Mutations in a nanobody designed against a Litorivivens XRE-family regulator

The target is a Litorivivens transcriptional regulator with an XRE-family HTH domain, possibly one domain of the protein: MNQKVKATKSERAAVVAEAVLETAHLLGMKDKTLAEVLGLSPGMVSNLRHGKAELEEGKHPFEMAVALIRIYRSLAGIVGLQEKHLRGWFNAHNADLGAVPAELVRKPQGLFTTLTYLDSHRAII

The starting nanobody: EVQLVESGGGLVQTGDSLRLSCAASGSDISNYLVAWFRQAPGKQRELVARVSSIGIKVYADFAKVRFTISRDTAKQTVYLQMSSLRPEDTAVYYCAVLTYSYTYWGQGTQVTVSS

Predicted starting complex, target first:
């Protein structure tokens, strides 16, 4: 009989770190840009990728990571899971937002504006 | 619910290689973070290696050179290739699927490395 156990704080942090790195990959985001989104140095993003650092729950970089992951999830619910469609939307000028989403997410205000926009347009299904 | 079954453990000599397998069933694990942990007698369970759905791999320092994690999505199976085994590698090895809310553990497979 296998065990299903509540994730520890460290396990949750590892899952969020891996999820945000995967999100960045799927959206075509380079490590330098991801570092800016998270408020980290590019070296720290490299450390996260190689397991030499952890995101800390309740801190700014963790919260930005969760927001970016949520943007991906909401976007995928609208345009599907194909990288072409995800990257196409993310890198194109959006008339409703008045900006390119990939540029907006580099600052906290733009990141949460993008998330709110996508959440309001998700789940038409 | 994910069900995990490890296999491939056993008694081997120092310097031998061994390949552990973890078969997953009950749910598709293709999009989940998967990992191998180990626990030696009297010690805490420790990460050996993990691999993301897009192939990002992280290894513990003791495993970086000698062990390789991989996954075969078509077979829903996770592997740990261990080489140059040492007595210090003696432990129960566990397969795990990590999600934000829960970690799913297999039953473990014993690896014993004799001098």
């Amino acid at each position: 009989m296998n065990q299903k156990v509540k994730a520890t704080k460290s396990e949750r942090a590892a899952v969020v770190a891996e999820a945000v790195l995967e999100t960045a990959h799927l959206l075509g985001m380079k490590d330098k840009t991801l570092a800016e989104v998270l408020g980290l140095s590019p070296g720290m993003v490299s450390n996260l990728r190689h397991g030499k650092a952890e995101l800390e729950e309740g801190k700014h970089p963790f919260e930005m990571a969760v927001a970016l992951i949520r943007i991906y999830r909401s976007l995928a619910g609208i345009v599907g899971l194909q990288e072409k469609h995800l990257r196409g939307w993310f890198n194109a000028h959006n008339a409703d937002l008045g900006a390119v989403p990939a540029e907006l997410v580099r600052k906290p205000q733009g990141l949460f504006t993008t998330l709110t926009y996508l959440d309001s347009h998700r789940a038409i299904i | 619910e994910v069900q995990l079954v490890e296999s491939g453990g056993g008694l081997v000599q120092t310097g031998d290689s061994l390949r552990l397998s973890c078969a997953a069933s009950g749910s598709d694990i293709s999009n989940y973070l998967v990992a191998w942990f180990r626990q030696a007698p009297g010690k805490q369970r420790e990460l050996v290696a993990r691999v993301s759905s897009i192939g990002i791999k992280v290894y513990a320092d003791f495993a970086k050179v000698r062990f390789t994690i991989s996954r075969d999505t078509a077979k829903q199976t996770v592997y740990l290739q261990m080489s140059s085994l040492r007595p210090e590698d003696t432990a129960v090895y566990y397969c795990a699927v990590l999600t934000y809310s829960y970690t799913y553990w297999g039953q473990g497979t014993q690896v014993t490395v004799s001098s």

The site combines the target's N-terminal strand (Gln3 to Lys6) with a helical face bearing Glu11, Glu18 and Glu22. The nanobody's CDR3 and adjoining framework pair with the strand, while CDR1 and CDR2 meet the helix. Numbering is sequential along each chain rather than by an antibody scheme, and every mutation is in the nanobody. All structures and binding outcomes are computed predictions, not measurements.

Step 1. Ser53Met/Tyr100Thr replaces a CDR2 serine hydrogen-bonded to target Glu22 and a CDR3 tyrosine packed against target Arg12 and Val16. The pair is predicted to weaken binding greatly and is dropped. No reliable complex emerges; losing either the hydrogen bond or the ring could be responsible.

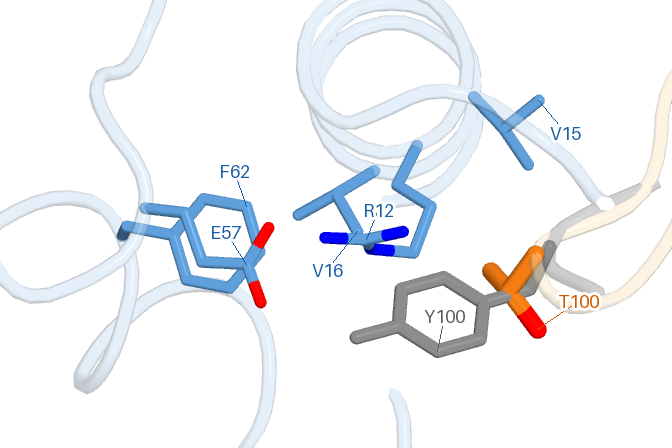
Tyr100Thr beside target Arg12, Val15 and Val16, with the old side chain gray, the new one orange and target residues blue. Each close-up shows one of several predicted models, with close polar atoms joined by dashes; the text follows the consensus of the predictions, so the two can differ.

Step 2. Ser53Arg/Tyr104Phe changes the same serine and a CDR3 tyrosine lying against target Lys4. Predicted affinity rises, and this becomes the running best. Arg53 packs against target Glu22 and forms a salt bridge with it, while Phe104 keeps the lysine contact. The charge pairing is a plausible cause, although neither mutation is tested alone.

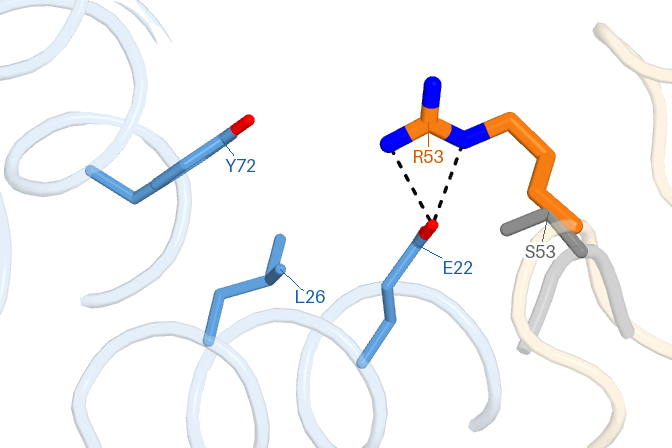
Ser53Arg with target Glu22, Leu26 and Tyr72.

Step 3. Tyr100Phe removes the hydroxyl from the ring resting on target Arg12 and Val16. It is predicted to be harmless but no help, so Tyr100 stays. Phenylalanine keeps both contacts, suggesting that the hydroxyl contributes little.

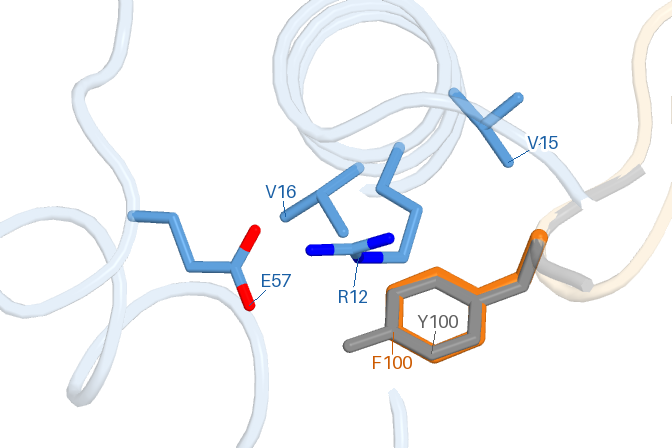
Tyr100Phe with target Arg12, Val15, Val16 and Glu57.

Step 4. Ile56Ser/Ser101Asp alters a CDR2 isoleucine touching target Leu21 and a CDR3 serine whose backbone hydrogen-bonds to that of target Ala7. The variant outperforms the running best in silico and replaces it. Ser56 only grazes target Glu18, and Asp101 retains the backbone bond. These contacts do not explain the gain or show which mutation supplies it.

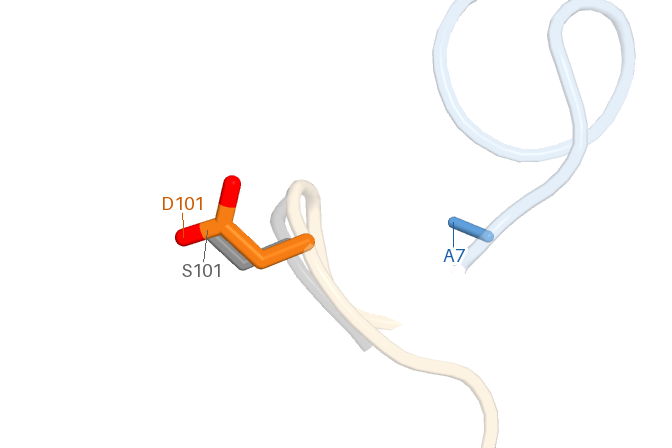
Ser101Asp next to target Ala7.

Step 5. Leu33Ser shortens a CDR1 side chain packed against target Val15 and Glu18. Predicted affinity falls sharply, and leucine is kept. Ser33 hydrogen-bonds to the glutamate but no longer reaches the valine. The polar bond is probably poor compensation for the lost hydrophobic packing.

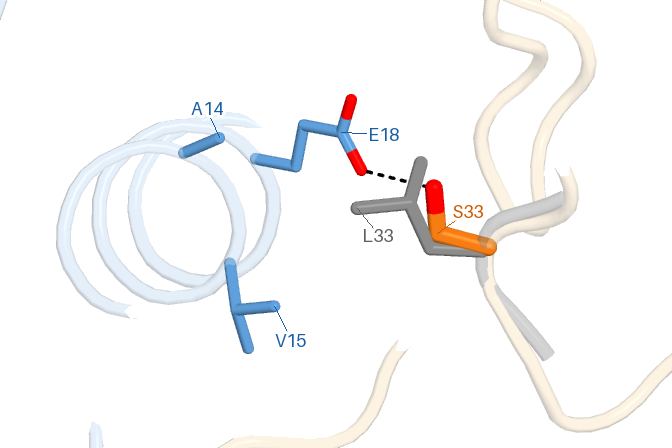
Leu33Ser with target Ala14, Val15 and Glu18.

Step 6. Tyr100Trp enlarges the ring that contacts target Arg12 and Val16 and, in the current model, hydrogen-bonds to target Glu57. The design ranks about level with the running best, which stands. Trp100 loses the hydrogen bond but adds target Phe62 to its packing, and nanobody Leu33 picks up target Ala14. The position seems to accept different aromatic rings about equally.

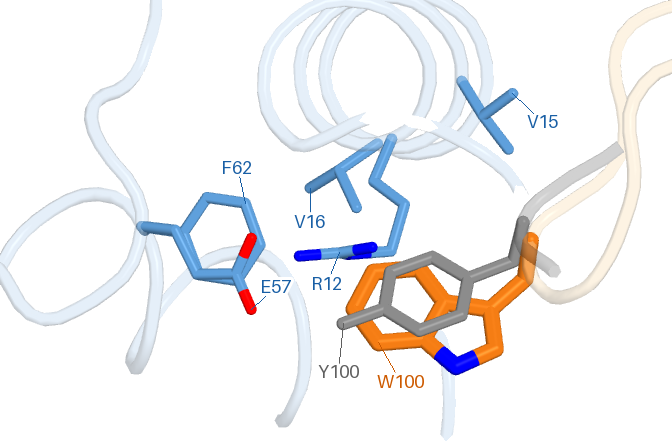
Tyr100Trp among target Arg12, Val16, Glu57 and Phe62.

Step 7. Ser52Tyr/Phe104Tyr replaces a CDR2 serine lying against target Glu18 and restores the hydroxyl on the ring beside target Lys4. The result ranks far lower and is discarded. Tyr52 touches target Glu18 and Leu21, and Tyr104 keeps its lysine contact. Nanobody Arg53 loses its packing on target Glu22, although nanobody Lys64 also moves away from the like-charged target Lys52. The bulky Tyr52 may displace CDR2, but its effect is not isolated.

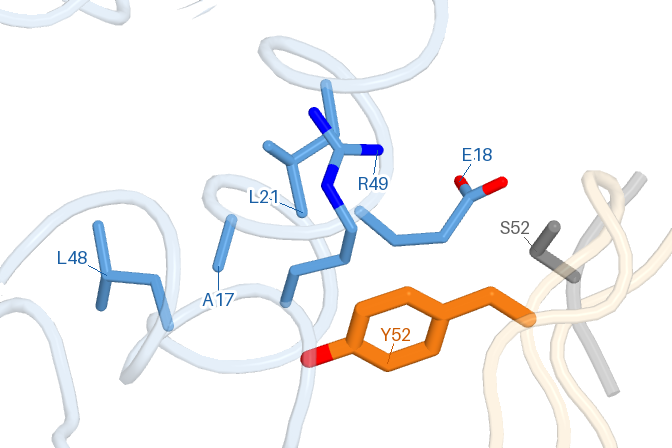
Ser52Tyr with target Glu18, Leu21 and Arg49.

Step 8. Leu98Tyr puts a ring in place of a CDR3 leucine packed against target Glu11. The mutation is predicted to be very harmful and is not retained. Tyr98 contacts target Val15 instead, as now does nanobody Tyr100. The ring may fit poorly in the leucine's space, giving up the glutamate contact for a less useful one.

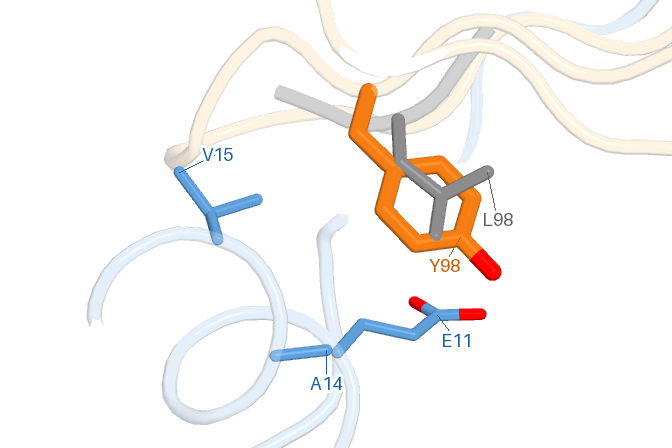
Leu98Tyr with target Glu11, Ala14 and Val15.

Step 9. Ile54Met changes a CDR2 residue resting on target Glu22 and His25. It is predicted to strengthen binding and is carried forward. Met54 keeps both partners, while nanobody Leu33 gains packing on target Ala14 and nanobody Arg50 on target Glu18. The flexible, unbranched side chain may let the surrounding surface settle closer to the helix.

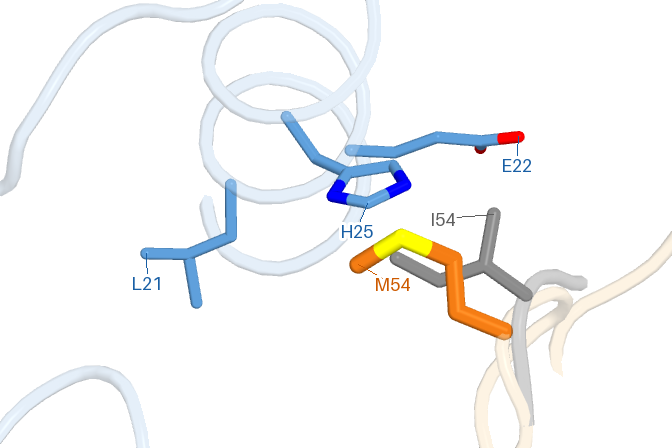
Ile54Met with target Leu21, Glu22 and His25.

Step 10. Arg50Lys/Met54Phe replaces that methionine on target Glu22 and His25, along with the CDR2 arginine that packs against and forms a salt bridge with target Glu18. The pair underperforms badly in silico, leaving the running best unchanged. Lys50 loses the bridge and merely brushes target Ala14, and Phe54 touches only target Glu22. Packing of nanobody Leu33 on target Ala14 and of nanobody Arg53 on target Glu22 also disappears. Lysine's shorter reach or the ring's rigidity could each loosen the fit.

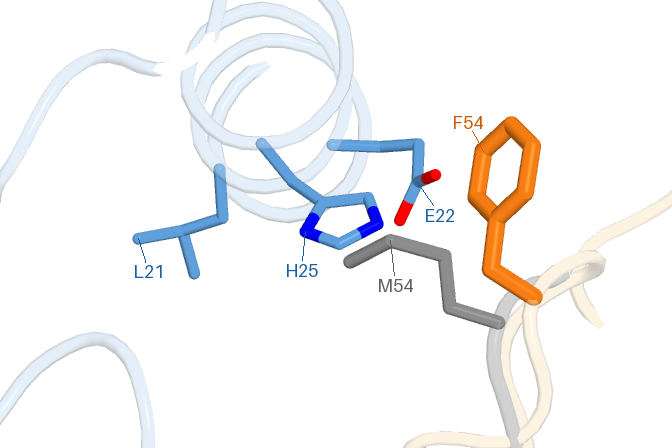
Met54Phe with target Leu21, Glu22 and His25.

Step 11. Arg53His exchanges the arginine that packs and pairs its charge with target Glu22. The variant ranks lower, so arginine remains. His53 offers the glutamate only a hydrogen bond. Because histidine is shorter and mostly neutral, the result suggests that a long cationic side chain suits this position.

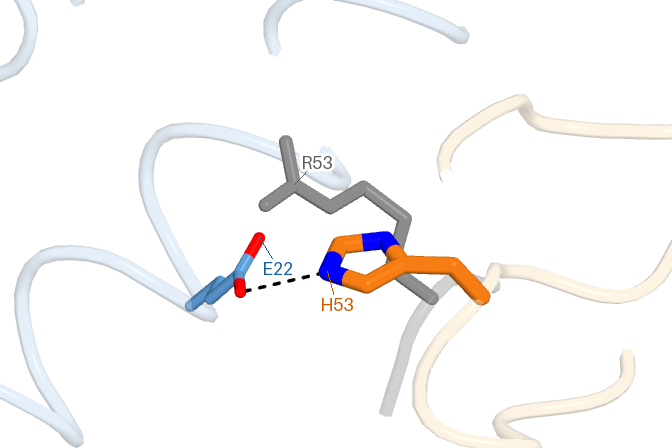
Arg53His facing target Glu22.

Step 12. Arg50Tyr/Phe104Trp changes the arginine bridged to target Glu18 and the phenylalanine against target Lys4. Predicted affinity falls steeply, and both are set aside. The variant cannot be placed on the target with confidence. Tyrosine cannot form the salt bridge, though the larger ring at position 104 may also interfere.

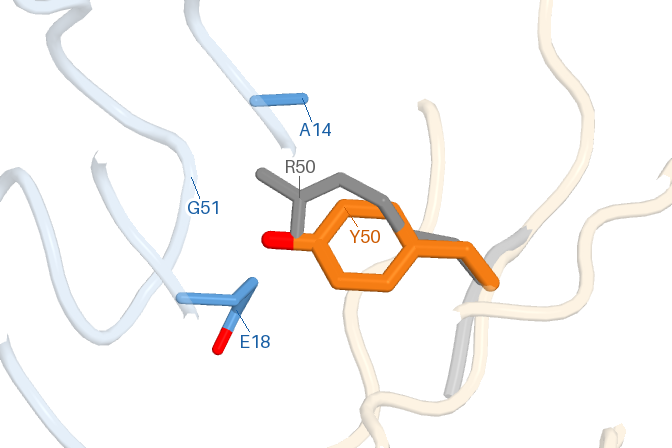
Arg50Tyr, overlaid on the earlier design's pose, with target Ala14, Glu18 and Gly51.

Step 13. Arg50Leu/Thr99Tyr alters the same partner of target Glu18 and a CDR3 threonine in marginal contact with target Ala7 and Val15. This combination is predicted to be strongly harmful and is rejected. The binding mode is again uncertain. Loss of the salt bridge would fit all the substitutions so far at position 50, but each comes with a second mutation.

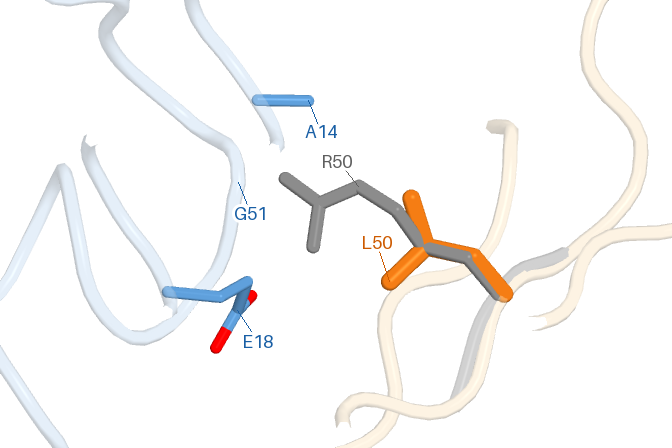
Arg50Leu, overlaid on the earlier design's pose, with target Ala14, Glu18 and Gly51.

Step 14. Ser52Leu/Arg53Tyr replaces adjacent CDR2 residues, the serine against target Glu18 and the arginine bridged to target Glu22. The design ranks far below the running best and goes no further. It yields no dependable pose. Crowding at position 52, lost charge at position 53, or both may be to blame.

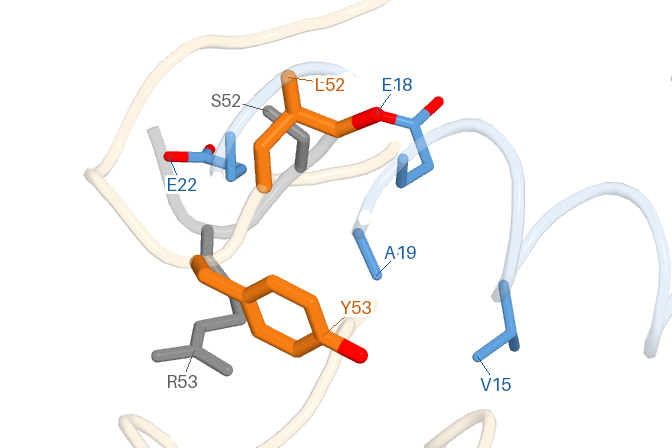
Ser52Leu/Arg53Tyr with target Val15, Glu18, Ala19 and Glu22.

Step 15. Leu98Ala/Tyr100Gly trims the CDR3 side chains that cover target Glu11, Arg12 and Val16. It is predicted to weaken binding severely, and the larger residues are kept. No convincing arrangement of the complex is found. The pair removes much packing surface, and glycine may also make the loop more mobile.

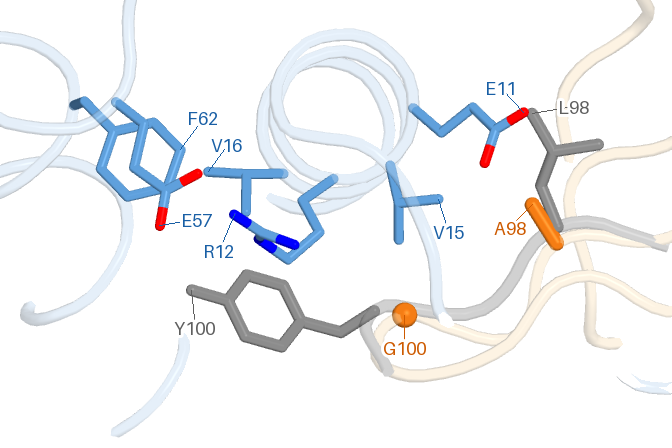
Leu98Ala/Tyr100Gly with target Glu11, Arg12, Val15 and Val16.

Step 16. Thr103Asn changes a CDR3 residue that pairs its backbone with target Val5 and both packs against and hydrogen-bonds to target Glu11. The variant underperforms by a wide margin in silico and is not adopted. Asn103 preserves the hydrogen bonds but packs against target Ala7 instead. Nanobody Leu98 loses target Glu11, and nanobody Leu33 loses target Ala14. Threonine's branched shape, which favors strands, probably helps hold this region in place.

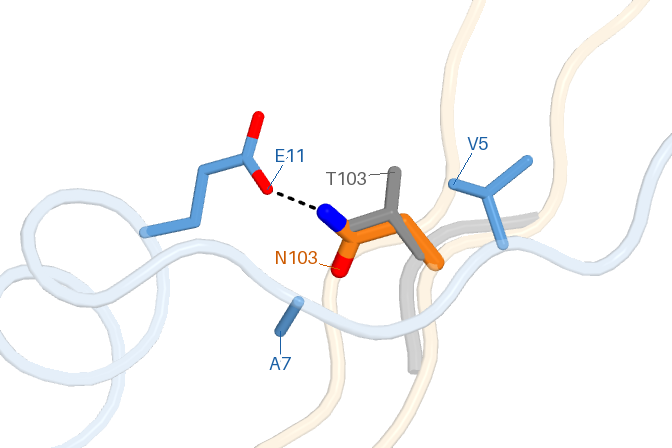
Thr103Asn with target Val5, Ala7 and Glu11.

The best design overall comes from step 9 and carries Ser53Arg/Ile54Met/Ile56Ser/Ser101Asp/Tyr104Phe. It ranks far higher than the start, and its interface is predicted with confidence.

Its sequence is: EVQLVESGGGLVQTGDSLRLSCAASGSDISNYLVAWFRQAPGKQRELVARVSRMGSKVYADFAKVRFTISRDTAKQTVYLQMSSLRPEDTAVYYCAVLTYDYTFWGQGTQVTVSS

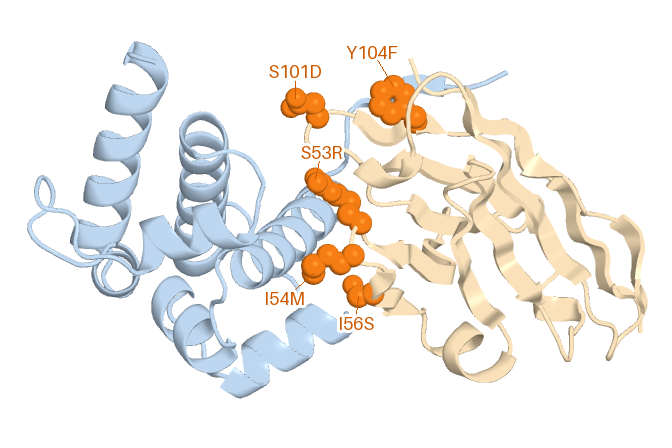
The final complex, with the target pale blue, the nanobody pale orange and side chains that differ from the start as orange spheres.

Along the target's strand, the predictions favor backbone pairing through nanobody residues 101, 103 and 105, with Thr103 also engaging target Glu11 and Phe104 lying against target Lys4. On the helix, they favor nanobody Leu33 over target Ala14 and Val15, Leu98 against target Glu11, and an aromatic residue at position 100 over target Arg12 and Val16. In CDR2, they favor Arg53 opposite target Glu22, a flexible Met54 against target Glu22 and His25 and, on evidence from paired mutations only, Arg50 and a small Ser52 at target Glu18. Nanobody Ser56, which hydrogen-bonds to target Glu18 in the final model, and Asp101 are supported only together.

The predictions argue against serine at nanobody position 33, histidine at 53, tyrosine at 98 and asparagine at 103. More tentatively, they disfavor bulk at 52, replacing Arg50 and removing the ring at 100. In these models, keeping or adding a hydrogen bond does not make up for lost packing against the helix.